A membrane protein's strands offer a binder an awkward surface: greasy and aromatic side chains, which give little directional guidance, lie beside polar groups that need partners once buried. The target here, a cyanophage outer membrane protein-like beta-barrel domain-containing protein, presents such strands along with an N-terminal helix. The binder is an 85-residue miniprotein that meets them with its first and third helices. All structures are computed rather than measured, and each outcome comes from comparing predicted interfaces.

Target sequence: MKKIALAALALTASATPAFAGPYVESKHEFKGTDEDFSKQVHQGRVGYEWKMGKASPYIEGGLGYSVPDGGEGETFTALEIGSKYKITDSFSAYAKYENIFQKDDTRDWKVELGTKYKF

Starting binder: QAQFFDDDDSDDAREAAAVTAVIIGRAILQQAIAEGGSPRALRQARRVLRDARRLLEKVDDGDDDEINDAMTDFLRAFFRYRRDN

Predicted complex (target, then binder):
């Protein structure tokens, strides 16, 4: 078990379980370069978020539609688990792990780590 | 140029996700017990926790496909639980 996993465990292990707060989310991306529009991505997601002390673990699932410029649109399914951590008033972090299931049965995965410090 | 992040950081992030899954699975089962869940609801909650523990095992000793399969199994079990309960 590594430093990030130990920190996540310590933050969540110090809190009692609570009811999950359900939420819905939509996300709309328009991507391109300096000269060209490249693609659009549109998603609808449902999720559940717990409050466990300084940690807010969550689970999301959803459907999306991706349309490359000059190409046919494709649907996809997304499944994600992650957590947000308010380590101090000035310092927060997050980690998430996502799988995307494409129409052609390929599966893409993504891990994302981030930190934020407020001056 | 030196790498800022590498494959070890990716493995650490998936391990953190697996630990998170186990914590969520424990919370779900505890809540289902506290609410007096039906035998079916309790079986489904126990499945969520079981799949979370399997994800944690696969992060330690599985390849990418096994880890992704275990993650998917856990999340599908979770959403099945929520759909039915």
């Amino acid at each position: 078990m590594k430093k990030i996993a130990l920190a996540a465990l310590a933050l969540t292990a110090s809190a009692t379980p609570a009811f999950a707060g359900p939420y819905v989310e939509s996300k709309h991306e328009f991507k391109g370069t300096d000269e060209d529009f490249s693609k659009q991505v549109h998603q609808g997601r449902v999720g559940y978020e717990w409050k466990m002390g300084k940690a807010s673990p969550y689970i999301e699932g959803g459907l999306g539609y991706s349309v490359p410029d000059g190409g046919e649109g494709e649907t996809f399914t997304a499944l994600e688990i992650g957590s947000k951590y308010k380590i101090t008033d000035s310092f927060s972090a997050y980690a998430k792990y996502e799988n995307i299931f494409q129409k052609d049965d390929t599966r893409d995965w993504k891990v994302e780590l981030g930190t934020k410090y407020k001056f | 140029q030196a790498q800022f992040f590498d494959d070890d950081d990716s493995d650490d992030a998936r391990e953190a996700a697996a630990v998170t899954a186990v914590i969520i699975g424990r919370a779900i089962l505890q809540q289902a017990i506290a609410e007096g869940g039906s035998p079916r609801a309790l079986r489904q909650a126990r499945r969520v926790l079981r799949d979370a523990r399997r994800l944690l095992e696969k992060v330690d000793d599985g390849d990418d496909d096994e880890i992704n399969d275990a993650m998917t199994d856990f999340l599908r079990a979770f959403f099945r639980y929520r759909r039915d309960n």

Each trial makes substitutions in the parent sequence, meaning the best binder so far.

Trial 1 is Gln31Phe+Arg76Trp. Gln31, on helix 1, grazes target Phe19, while Arg76, on helix 3, has no stable partner. The result is a predicted loss. The binder can no longer be placed reliably, so the effects of the two new aromatic rings cannot be traced.

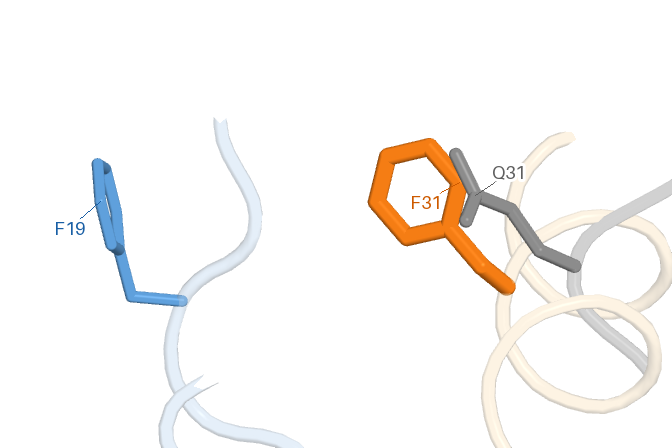
Gln31Phe beside target Phe19, with the old side chain gray, the new one orange and target residues blue. Only one of the repeated predictions is pictured each time, with dashes for its possible hydrogen bonds; the discussion ignores those that don't recur across predictions.

Trial 2 is Asp12Gln+Met71Val. Asp12, on helix 1, meets target Lys2, and Met71, on helix 3, lies across target Glu80, Tyr97, Glu98 and Asn99. A predicted loss follows, with no dependable pose. Valine is short and a poor helix former, which may matter, but either substitution could be responsible.

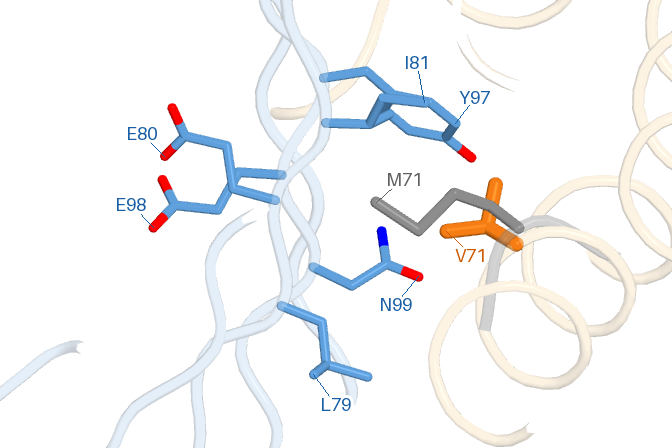
Met71Val laid onto the earlier pose, near target Glu80, Tyr97, Glu98 and Asn99.

Trial 3, Met71Leu, changes only that methionine, with its contacts on target Glu80 and Tyr97 through Asn99. It brings a predicted gain and joins the parent sequence. Leu71 rests on target Tyr97 alone, so broader contact is not the explanation. Leucine suits a helix and is less flexible than methionine, so it may settle against the ring at a lower entropic cost.

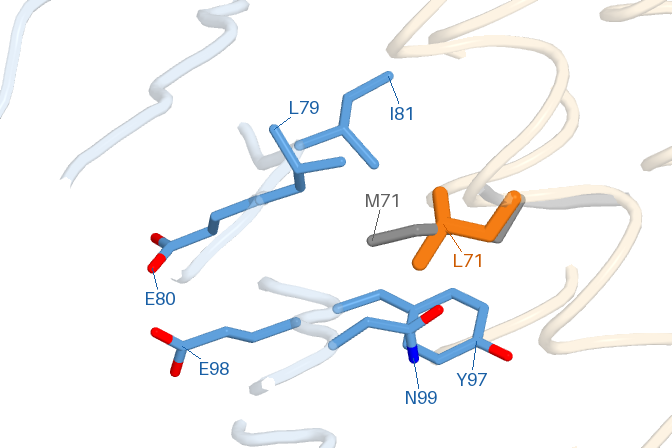
Met71Leu among target Glu80, Ile81, Tyr97 and Asn99.

Trial 4, Ala17Val, enlarges a helix 1 residue that sits against target Tyr97. The predicted loss is large, and the binder's placement becomes uncertain. With no trustworthy contacts to inspect, the cause remains open.

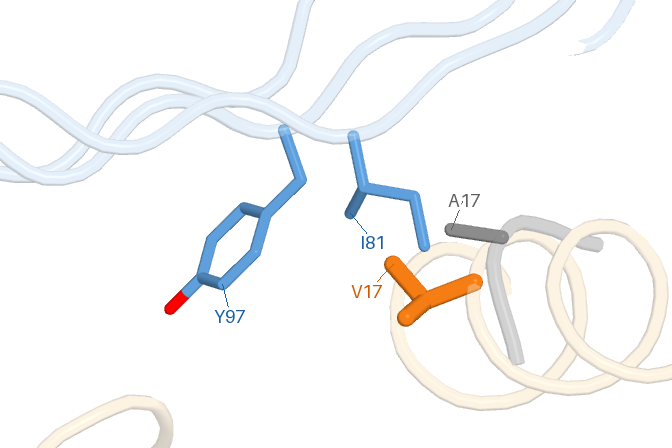
Ala17Val near target Ile81 and Tyr97.

Trial 5 is Ala13Asp+Phe79Tyr. Ala13, on helix 1, brushes target Val111 and Leu113, while Phe79, on helix 3, nestles among target Tyr48, Ile59, Glu60, Gly61 and Leu79. The pair gives a predicted loss. The binder adopts a different pose, with Asp13 on target Phe101 and Tyr79 lacking a consistent partner. Both substitutions add polarity beside hydrophobic side chains, which plausibly disfavors the original arrangement.

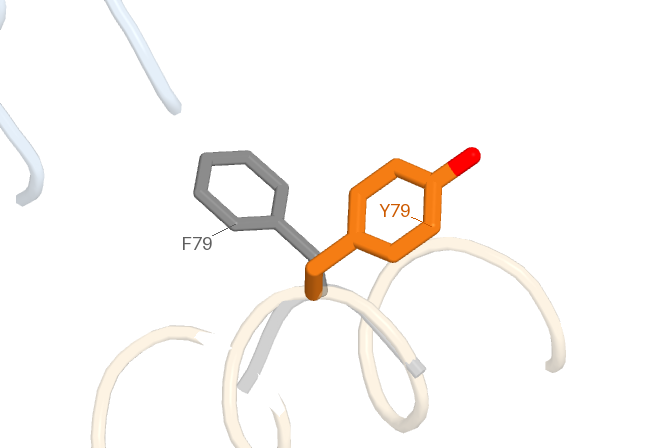
Phe79Tyr with the old binder laid onto the new pose, where no target residue is close enough to draw.

Trial 6, Phe74Trp, alters the helix 3 ring that leans on target Ile59 and Ile81. It causes a large predicted loss. No convincing pose emerges, perhaps because the bulkier indole cannot fit where a phenyl ring does.

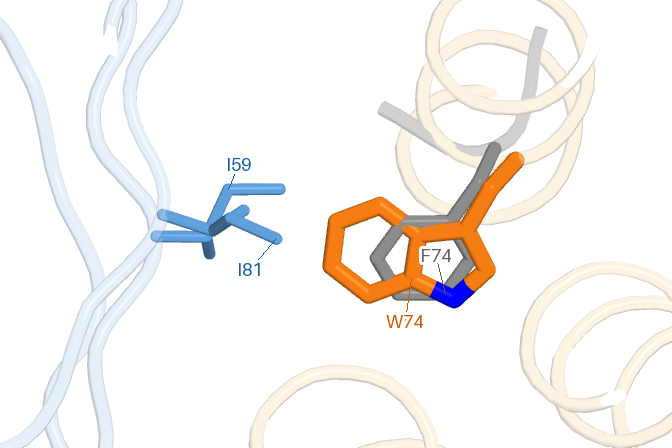
Phe74Trp beside target Ile59 and Ile81.

Trial 7, Gln30Arg, changes a helix 1 residue with no lasting target contact. The prediction is essentially unchanged, and the parent sequence keeps glutamine. Arg30 just reaches target Pro17, a glancing contact that offers its charge no partner and probably adds little.

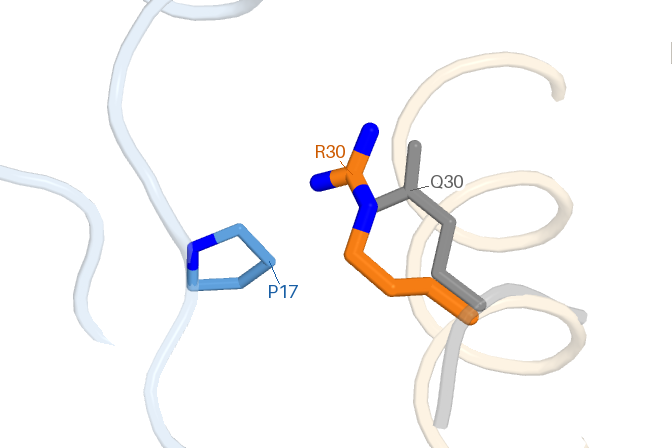
Gln30Arg near target Pro17.

Trial 8 is Gln31Leu+Ile67Leu. In the current parent sequence, Gln31 rests on target Phe19, and Ile67, on helix 3, on target Tyr97. A large predicted loss results, without a settled pose. Moving the branch point at position 67 could spoil the fit against tyrosine, though Gln31 is also replaced, as in the loss of trial 1.

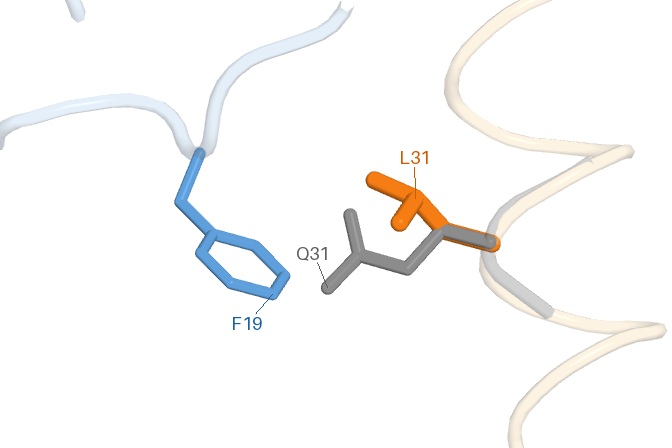
Gln31Leu laid onto the earlier pose, beside target Phe19.

Trial 9 is Asp69Glu+Leu75Arg, both on helix 3. Asp69 forms a salt bridge with target Arg107, and Leu75 lies against target Ile59, Leu79 and Glu80. The outcome is a large predicted loss, leaving the pose unresolved. Burying arginine among aliphatic side chains is the likelier problem, even with a glutamate nearby, but lengthening the binder's acid could also disturb the salt bridge.

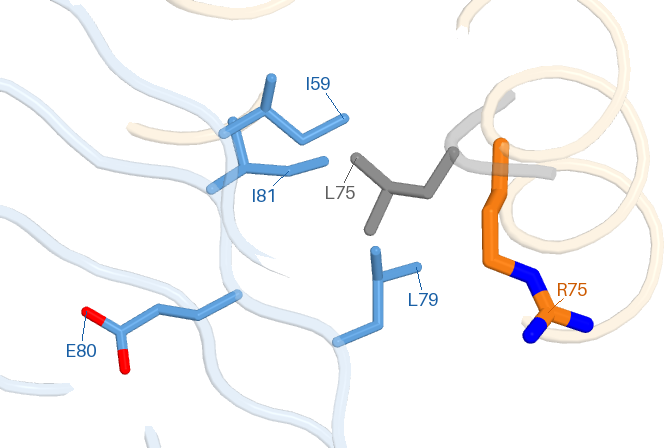
Leu75Arg among target Ile59, Leu79, Glu80 and Ile81.

Trial 10 is Asp12Glu+Arg82Gln. Asp12 touches target Lys2, and Arg82, on helix 3, lies against target Tyr48. Together they produce a large predicted loss and no reliable placement. Glutamine cannot reproduce the attraction between a cation and an aromatic ring, although this pair does not isolate that effect.

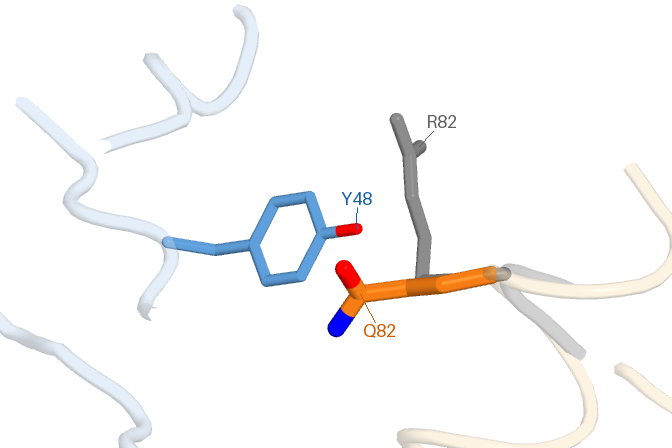
Arg82Gln laid onto the earlier pose, beside target Tyr48.

Trial 11, Val19Ile, adds a carbon to a helix 1 residue touching target Ala8. The predicted effect is neutral, so valine stays. Ile19 touches target Leu9 instead, apparently trading one small hydrophobic contact for another.

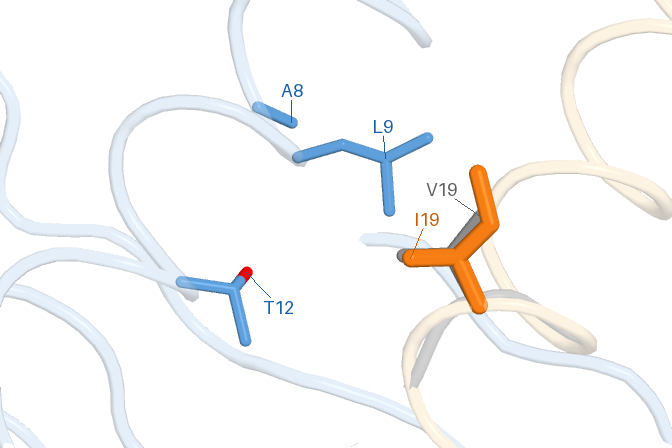
Val19Ile near target Ala8, Leu9 and Thr12.

Trial 12, Arg82Val, replaces only the arginine lying on target Tyr48. This is enough for a large predicted loss, with the pose in doubt. Read alongside trial 10, it suggests that arginine's reach, its flat charged tip, or both suit the tyrosine.

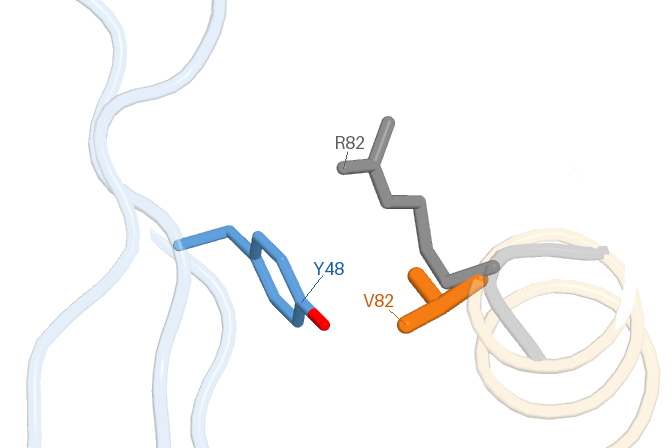
Arg82Val laid onto the earlier pose, beside target Tyr48.

Trial 13 is Gln3Asn+Ala17Val. Gln3, in the binder's N-terminal loop, has no regular target contact, and Ala17 sits on target Tyr97. The pair yields a predicted gain, and both enter the parent sequence. Val17 now meets target Ile81, Ala95, Lys96 and Tyr97, while Asn3 remains unengaged. Elsewhere, binder Asp12 picks up target Ile4, and target Ile81 gains binder Leu75 but loses binder Thr20.

Valine seems to fill space against the strands, yet alone it gives a large predicted loss in this same background. The difference is Asn3, whose influence the contacts do not explain. Effects of substitutions need not add up.

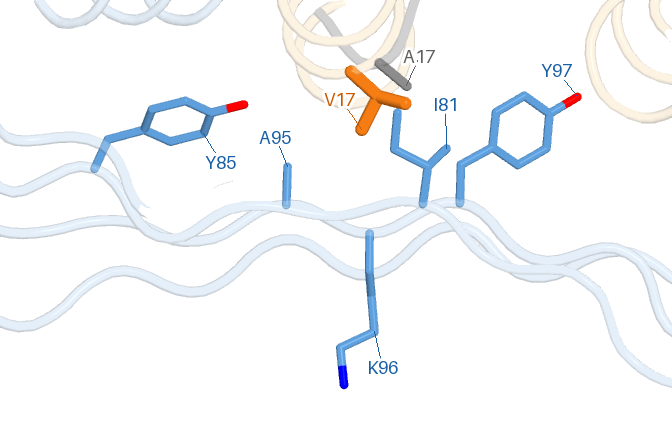
Ala17Val among target Ile81, Tyr85, Ala95, Lys96 and Tyr97.

Trial 14 is Val19Ile+Asp51Leu. Val19 now rests on target Leu9, while Asp51, on helix 2, has no persistent target partner. There is a large predicted loss. Neither new residue holds a target contact, and binder Asp12 loses target Ile4, binder Phe74 loses target Ile81, and binder Thr72 loses its hydrogen bond to target Arg107. Since Val19Ile is neutral in the earlier parent sequence, suspicion falls on Asp51Leu, which might shift the helices indirectly, but it is not tested alone.

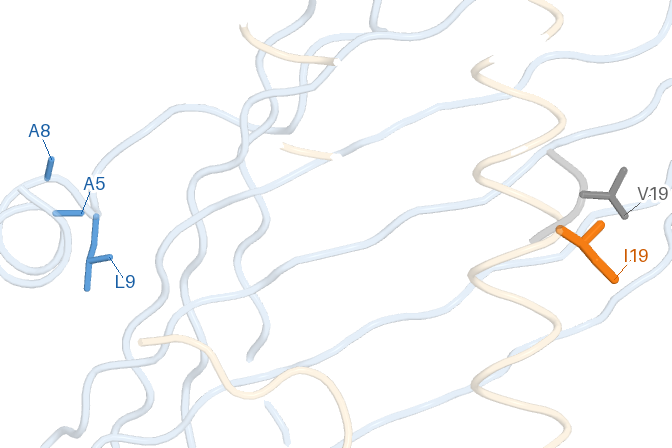
Val19Ile near target Ala5, Ala8 and Leu9.

Trial 15 is Arg14Glu+Leu71Asn. Arg14, on helix 1, contacts target Tyr97 and Val111, and Leu71 touches the same tyrosine. The predicted loss is large, and no credible pose remains. Reversing one charge and making a hydrophobic side chain polar probably strips that ring of favorable neighbors, though the two effects cannot be separated.

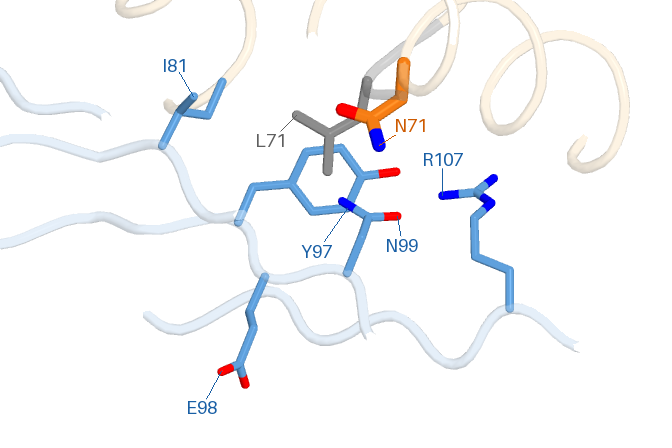
Leu71Asn among target Ile81, Tyr97, Asn99 and Arg107.

Trial 16, Ala16Val, changes a helix 1 alanine that fits against target Ile4 and Tyr85 and hydrogen-bonds to that tyrosine through its backbone. It leads to a large predicted loss and an ill-defined pose. A branched side chain may push the surfaces apart and break the hydrogen bond.

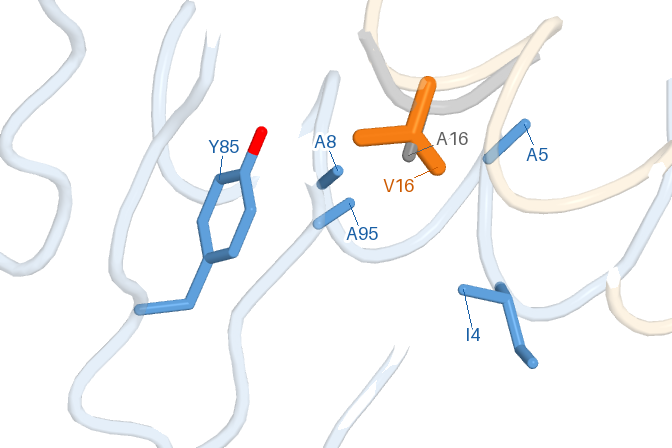
Ala16Val among target Ile4, Ala5, Ala8, Tyr85 and Ala95.

Trial 17 is Ala2Gln+Val19Ile. Ala2, in the binder's N-terminal loop, makes no sustained target contact, and Val19 touches target Leu9. A predicted gain results, and both substitutions are kept. Ile19 spans target Ala5 and Leu9, while Gln2 finds no partner. Wider contact with the target helix may help, but isoleucine brings no gain in trials 11 and 14, so the credit belongs to the pair in this background.

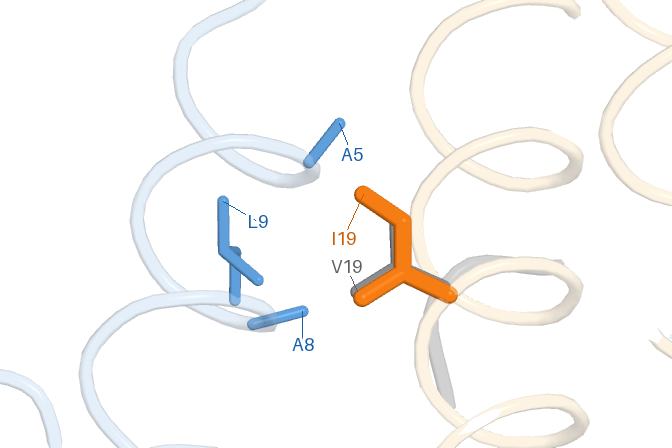
Val19Ile beside target Ala5, Ala8 and Leu9.

The best design overall is Ala2Gln+Gln3Asn+Ala17Val+Val19Ile+Met71Leu, a large predicted gain over the start, with a confidently modelled interface.

Final binder: QQNFFDDDDSDDAREAVAITAVIIGRAILQQAIAEGGSPRALRQARRVLRDARRLLEKVDDGDDDEINDALTDFLRAFFRYRRDN

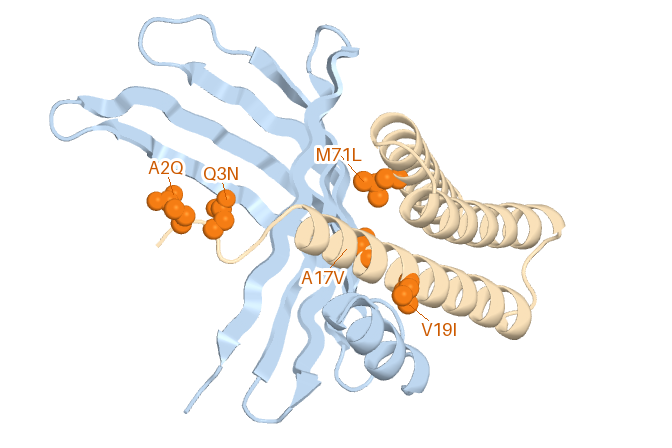
The whole final complex, with the target pale blue, the binder pale orange and side chains that differ from the start as orange spheres.

The predictions favor a binder with closely fitted hydrophobic side chains on two helices. On helix 3, Phe74, Leu75, Phe78 and Phe79 surround target Ile59, and the long, cationic Arg82 lies on target Tyr48. Target Tyr97 is a second focus, enclosed by the binder's aliphatic Val17, Ile67 and Leu71, together with Arg14. Beside it, the binder's short polar Asn68 and Thr72 hydrogen-bond to target Asn99 and Arg107, and binder Asp69 supplies the salt bridge, although no trial isolates these three.

On helix 1, the predictions favor a small alanine at position 16, close to target Tyr85, while binder Asp12, Glu15, Ile19 and Ile23 engage the target's N-terminal helix. They argue against extra bulk at binder positions 16 and 74, against replacing Arg82 with a shorter neutral residue and, less directly, against added polarity or charge at 13, 71, 75 and 79. Val17 and Ile19 bring predicted gains only alongside substitutions in the binder's N-terminal loop, so they are best kept with Asn3 and Gln2.